Target, a DUF4254 domain-containing protein from an unclassified Actinomadura: MGNPPTTGLTAETRELLTLIRDALDLPYAATPDGHERRKLLRNDNATRVVATLERVLEDETDLAIEVRVLRTILATDPVDYVTKDGEAGR

Starting antibody Fv, numbered sequentially along each chain: VH: EVQLQQSGPELVKPGASVKISCKASGYISTIRRLNWVKQSPEKSLEWIGEMYIRTRYTTYNQNFKAKATLTVDQSSSTAYMQLKSLTSEDSAVYYCARIGRLKPGVKRTAMDVWGTGTTVTVSS VL: DIQMTQSPASLSASVGATVTITCRTSENIKNYLAWYQQRQGKSPQLLVYAASHLADGVPSRFSGSGSGTQYSLKINSLQSEDVARYYCQHSVLYPFTFGGGTQLEIK

Predicted complex (target, then binder):
């Protein structure tokens, strides 16, 4: 039984991509006011993600640092509306 | 090469506002990341904030969030920083500075072009 | 916030001497470290980026070194035009912070 080819994402790359997905794929809101808040938050998060991607693509950055930066940013502005499942989102 | 020309010195009274300009010699969109820095004798150099010019995404130092507002007018190739509610502690030299692409395949960049500086003096 | 401790605060040396300025950081900044020179009455100018890379046009008598939490700027064969204030700065996380500066004089 031979070893499979080494493919796929490094742990840091997977973590960064997971944060990007979660920042953009916000849970659906339960109320019209929540829907408006969701739109604003997703737009803000998209801008933050673009800044991260510019640093990754244009500068030699450490991916662990970019994970830390993005995680910190997202933690200070979390989902703060009631979701359709009755939980605050991530 | 890109040059950043700042507006001239300002003498202002406490409580007033001031708007400092930073004009790029080419298109402002080529600046990419424009930063603002305060230089005072007591605190030396302090980073105020950064704007990604293309998206207008702006990040502020928490100490300056209530003090400074960064804007850009792409048609005039000019960035601005407004400082409000001025006190004597705001007397300083203010710089704009870009973080650009230093070489193809750029590695960990820095503020490679600095503006000419704007002295703000707040007097009673 | 990442604290930058720059030393010495001032130094005086003869033309031709070798001097070293040190910057210590409160956490690992992974070579996201720059050095700037500011001559009297002028704007800062970039000397070194990424801890050890000279900016274009900077004389080779300047060199940067270090890693982790300790970095140095070295000036070999000191010239009279090197009289200036020198700053280290990190750009690893927001907010970016500067060292307190080092005033270099010729004695």
């Amino acid at each position: 039984m031979g070893n499979p080819p080494t493919t796929g994402l490094t742990a840091e790359t997977r973590e960064l991509l997971t944060l990007i997905r979660d920042a953009l794929d916000l849970p659906y809101a339960a109320t019209p006011d929540g829907h408006e808040r969701r739109k604003l938050l997703r737009n803000d998060n998209a801008t933050r993600v673009v800044a991260t991607l510019e640093r990754v693509l244009e500068d030699e950055t450490d991916l662990a640092i970019e994970v830390r930066v993005l995680r910190t940013i997202l933690a200070t502005d979390p989902v703060d509306y009631v979701t359709k499942d009755g939980e605050a989102g991530r | 090469e890109v040059q950043l020309q700042q507006s001239g010195p300002e003498l202002v009274k406490p409580g007033a506002s001031v708007k400092i300009s930073c004009k790029a010699s080419g298109y402002i969109s080529t600046i990419r990341r424009l930063n603002w820095v305060k230089q005072s004798p007591e605190k030396s150099l302090e980073w105020i904030g950064e704007m990604y010019i293309r998206t207008r995404y702006t990040t502020y130092n928490q100490n300056f969030k209530a003090k400074a507002t960064l804007t850009v007018d792409q048609s005039s190739s000019t960035a601005y920083m407004q400082l409000k509610s001025l006190t004597s502690e705001d007397s300083a030299v203010y710089y704009c500075a870009r973080i650009g692409r230093l070489k193809p395949g750029v590695k960990r960049t820095a503020m490679d072009v600095w503006g000419t500086g704007t002295t703000v003096t707040v007097s009673s | 916030d990442i604290q930058m401790t720059q030393s010495p605060a001032s130094l005086s040396a003869s033309v031709g001497a070798t001097v070293t300025i040190t910057c210590r950081t409160s956490e690992n900044i992974k070579n996201y470290l720059a050095w700037y020179q500011q001559r009297q009455g002028k704007s800062p100018q970039l000397l070194v980026y990424a801890a050890s890379h000279l900016a274009d046009g900077v004389p080779s008598r300047f060199s940067g070194s270090g890693s982790g939490t300790q970095y140095s700027l070295k000036i070999n064969s000191l010239q009279s035009e090197d009289v200036a204030r020198y700053y280290c700065q990190h750009s690893v996380l927001y907010p970016f912070t500067f060292g307190g500066g080092t005033q270099l004089e010729i004695k």

Every structure and binding outcome here is computed rather than measured.

What does VH T109H/VL Y32N do to the starting design?

Prediction: Computed binding goes down. VL Y32, in CDR-L1, lies against target T61 and I65 and hydrogen-bonds to the backbone of D62, while VH T109, in CDR-H3, only grazes target D59. Asparagine probably cannot match tyrosine's reach, but the mutant has no reliable pose and neither change can be blamed alone.

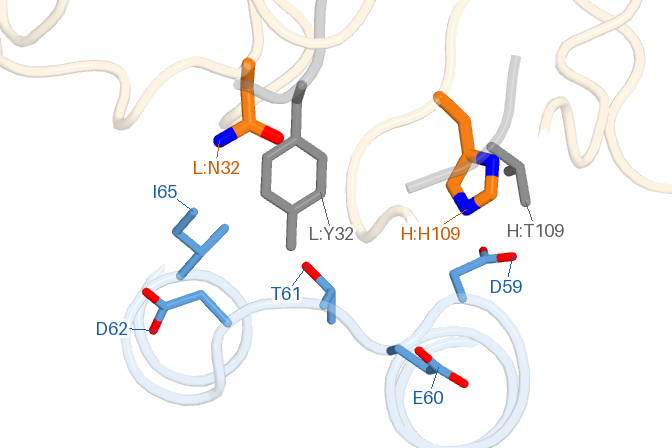
VH T109H/VL Y32N near target D59, E60, T61, D62 and I65, with old side chains gray, new ones orange and target residues blue. These views use one predicted model apiece and draw its polar contacts as dashes; the text follows the consensus of the predictions, so the two can differ.

How about a larger ring, with VL Y32W?

Prediction: This is expected to reduce affinity sharply. The mutant cannot be placed with confidence. Tryptophan is still aromatic, but its bulk and lack of a hydroxyl may suit the spot beside target D62 poorly.

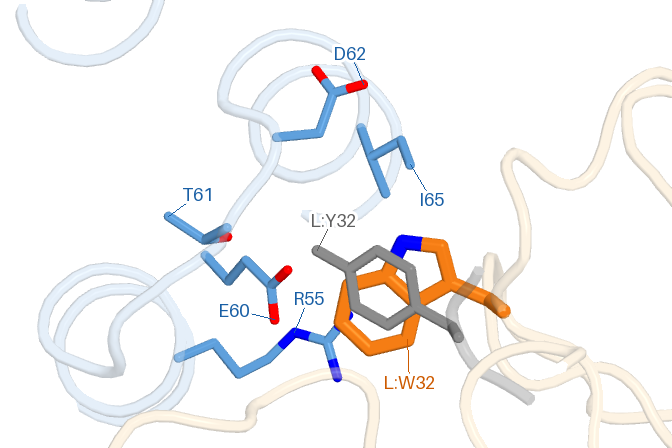
VL Y32W near target R55, E60, T61, D62 and I65.

What happens with VH T109D?

Prediction: The change is predicted to destabilize the complex greatly. No dependable pose emerges, though an acid placed beside target D59 would plausibly be repelled.

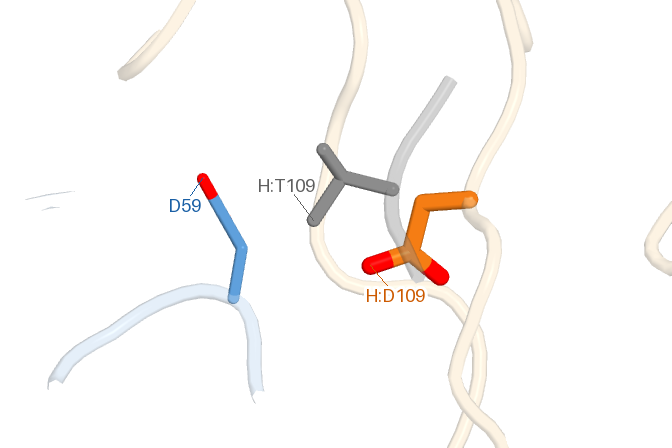
VH T109D beside target D59.

Can basic residues replace two tyrosines, as in VH Y52K/VL Y32R?

Prediction: Computed binding falls steeply, and the starting design remains the current lead. VH Y52, in CDR-H2, rests against target A51 and E54 and hydrogen-bonds to R55. Lysine might repel R55, and both positions give up a ring, but the mutant's placement is too uncertain to separate these effects.

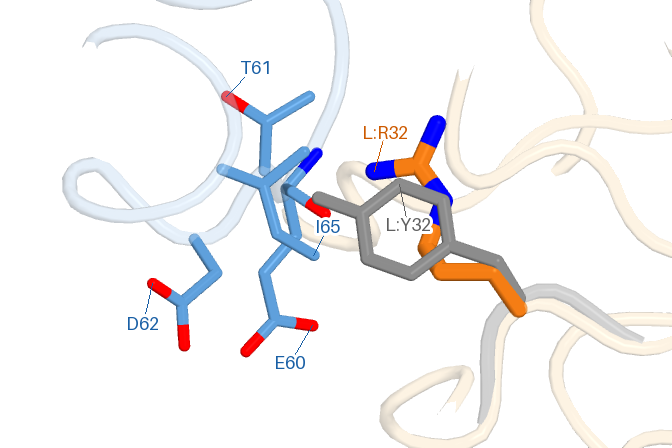
VL Y32R laid onto the earlier design's pose, near target E60, T61, D62 and I65.

What comes of VH T55V/VL L93D?

Prediction: The pair is predicted to stabilize the complex and becomes the current lead. In CDR-L3, aspartate keeps leucine's contact with target R68 and V69, adding a salt bridge to R68 and a hydrogen bond to T72. In CDR-H2, valine settles against target V50, which threonine only brushed. VL Y94 also gains contact with target V69, while VH Y52 loses target E54. Either change could contribute.

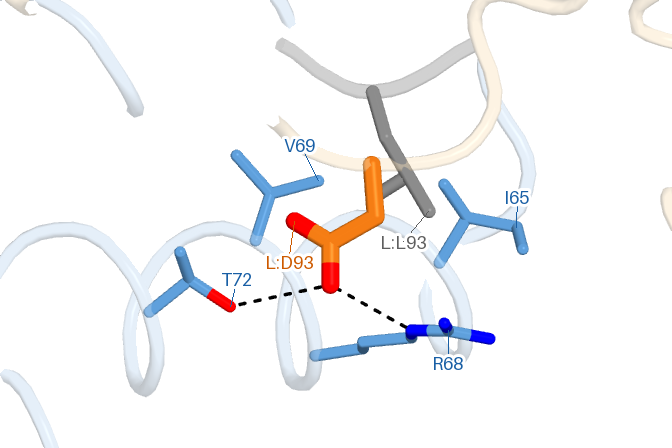
VL L93D among target I65, R68, V69 and T72.

What if VL D93R reverses that charge?

Prediction: Expected affinity is much lower. No trustworthy pose is found, but arginine cannot keep the salt bridge to target R68 and probably repels it instead.

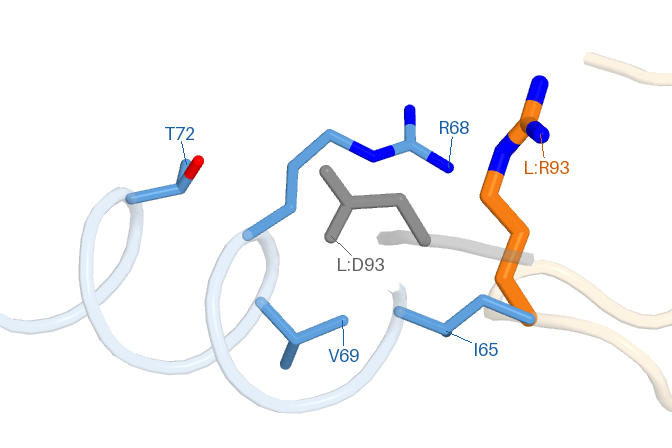
VL D93R among target I65, R68, V69 and T72.

How does VH R54K/V55F fare?

Prediction: Computed binding holds about level, so the current lead stays. Lysine loses arginine's salt bridge to target E54, while phenylalanine extends the contact from target V50 to T47 and A51. The loss and gain may cancel.

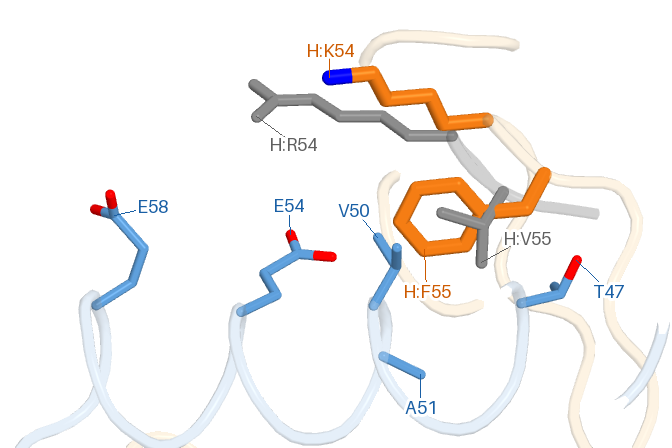
VH R54K/V55F near target T47, V50, A51, E54 and E58.

What about VH R32F/VL Y94Q?

Prediction: This mutant is predicted to destabilize the complex severely. It removes the CDR-H1 arginine that pairs with target D59 and the CDR-L3 ring that covers target V69 and I73. Either loss could matter, and the new contacts are unresolved.

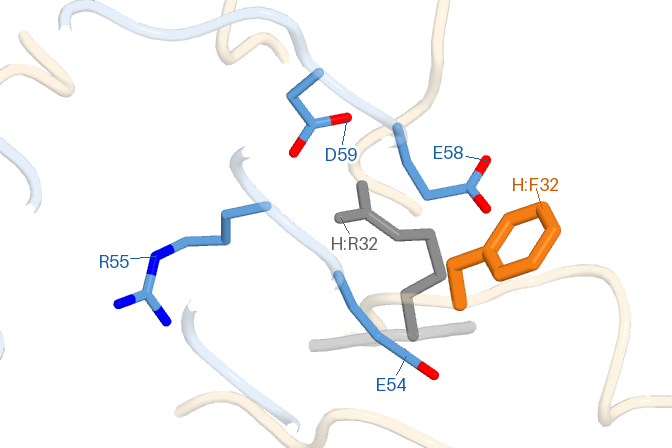
VH R32F near target E54, R55, E58 and D59.

What does a small, neutral side chain do in VL D93S?

Prediction: Computed binding drops a long way, with no reliable pose. Serine offers neither aspartate's charge for target R68 nor leucine's nonpolar surface for target V69, which may explain the drop.

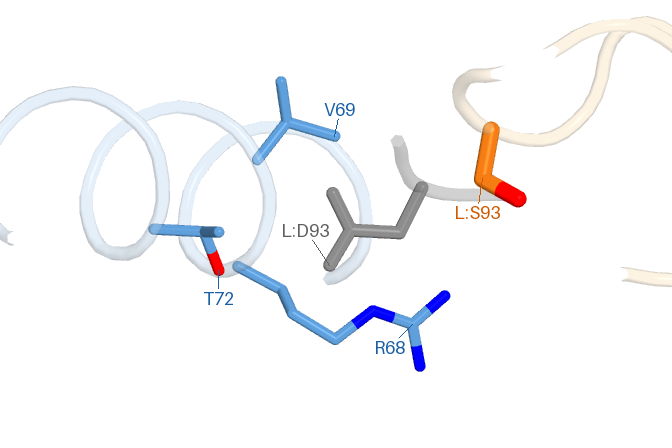
VL D93S near target R68, V69 and T72.

Where does VH Y52F/VL Y32D take the design?

Prediction: It is expected to reduce affinity. VH F52 touches target A51, E54 and R55 but lacks the hydroxyl that bonded to R55. VL D32 loses tyrosine's hold on target D62 and I65, perhaps because the two acids repel. Neighbors shift too: VL Y94 gains a hydrogen bond to target R55, and VL K30 trades packing against target I65 for D62.

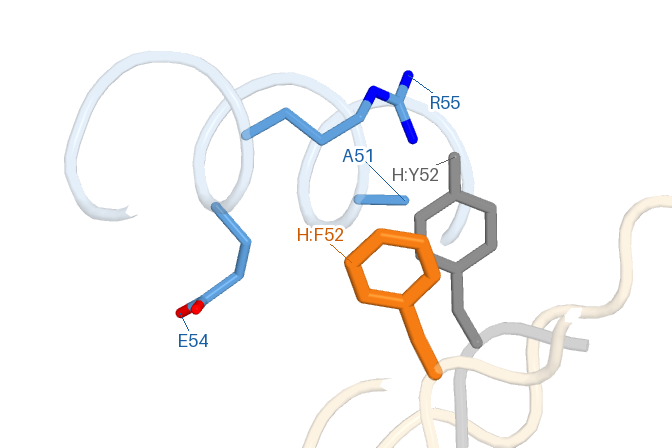
VH Y52F beside target A51, E54 and R55.

And VH R32V/VL Y32N?

Prediction: Computed binding goes far down. Valine cannot form the salt bridge to target D59, and asparagine probably falls short of target D62 and I65. Without a credible pose, their shares remain unclear.

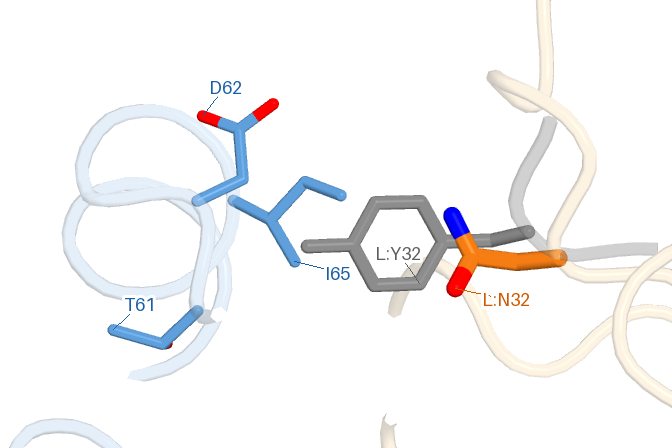
VL Y32N near target T61, D62 and I65.

What follows from removing a hydroxyl with VH Y57F?

Prediction: The change is expected to enhance affinity and joins the current lead. This CDR-H2 ring stays against target R48 and I73 and exchanges A51 for T47, while the VH G105 backbone loses a hydrogen bond to target E60. These contacts do not clearly explain the gain, though a less polar ring may be easier to bury.

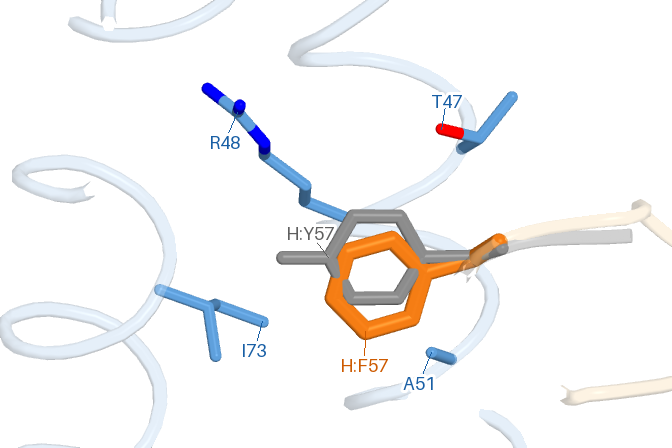
VH Y57F among target T47, R48, A51 and I73.

What does the neighboring change VH R56G do?

Prediction: Computed binding is essentially unchanged, and glycine is not kept. Neither residue makes lasting contact with the target, although VH V55 now reaches target T47.

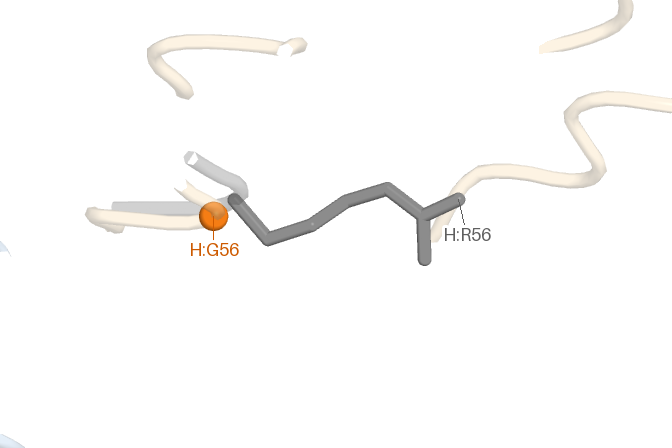
VH R56G, with no target residue near enough to draw.

How does the complex respond to VH Y52H/V55L?

Prediction: Computed binding goes up, making this the current lead. Histidine gives up tyrosine's contacts with target A51 and R55 to sit against E54 and hydrogen-bond to it. The longer leucine covers target A51 as well as V50, so the two changes may complement each other. VH R32 also gains a salt bridge to target E54, and VL V92 meets target R68.

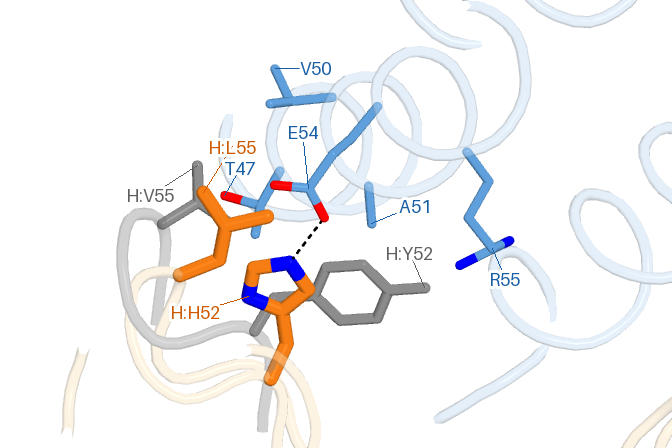
VH Y52H/V55L near target T47, V50, A51, E54 and R55.

What is the effect of VH R33W?

Prediction: Expected affinity stays about the same, and the current lead stands. In CDR-H1, tryptophan removes a positive charge near target R55 and contacts A51. However, VH R108 now approaches that same arginine and VH K107 loses target T61, possibly offsetting any benefit.

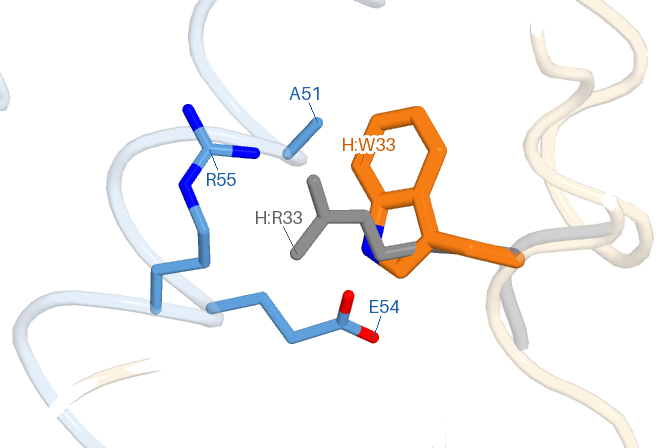
VH R33W near target A51, E54 and R55.

What happens with VH R101K/VL H53N?

Prediction: The pair leaves predicted stability much as it was and is not carried forward. In CDR-H3, lysine only skims target E58, where arginine lay against it. VL position 53, in CDR-L2, has no consistent target contact either way.

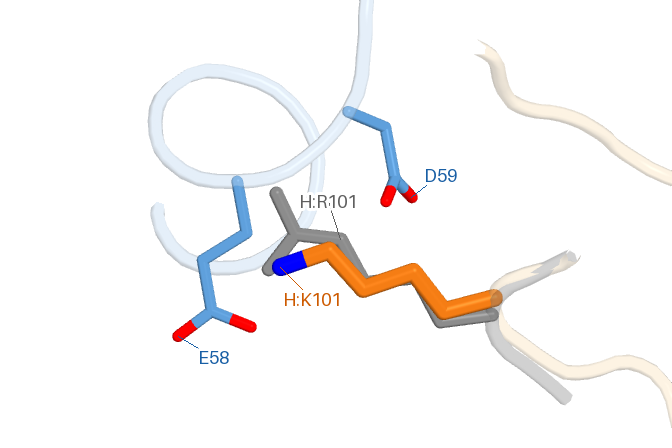
VH R101K near target E58 and D59.

The best design overall carries VH Y52H/T55L/Y57F and VL L93D. Its computed binding is far better than the start's, and its interface is modelled with moderate confidence.

Final sequence: VH: EVQLQQSGPELVKPGASVKISCKASGYISTIRRLNWVKQSPEKSLEWIGEMHIRLRFTTYNQNFKAKATLTVDQSSSTAYMQLKSLTSEDSAVYYCARIGRLKPGVKRTAMDVWGTGTTVTVSS VL: DIQMTQSPASLSASVGATVTITCRTSENIKNYLAWYQQRQGKSPQLLVYAASHLADGVPSRFSGSGSGTQYSLKINSLQSEDVARYYCQHSVDYPFTFGGGTQLEIK

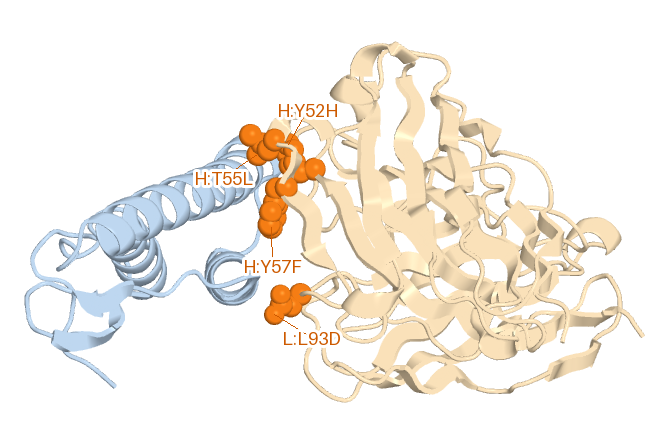
The final complex, with the target pale blue, the binder pale orange and side chains that differ from the start as orange spheres.

For this target, the predictions favor charges matched to their local partners. An acid at VL 93 pairs with target R68 and bonds to T72, with VL E27 also engaging R68. Basic side chains face the target's acids: VH R32 meets E54 and D59, VH R54 meets E54, and VL K30 meets D62.

They also favor nonpolar cover on the target's helices, with leucine at VH 55 over V50 and A51, phenylalanine at VH 57 against R48 and I73, and tyrosine at VL 94 over V69 and I73. Rings that can hydrogen-bond appear to suit VL 32 and VH 52, although VH 52, VH 55, VH 32 and VL 94 are only ever changed alongside another position.

The clearest things to avoid are arginine or serine at VL 93, tryptophan at VL 32 and aspartate at VH 109. More broadly, every mutant that replaces VL Y32 or VH R32 is predicted to bind less well, so both are safest left in place.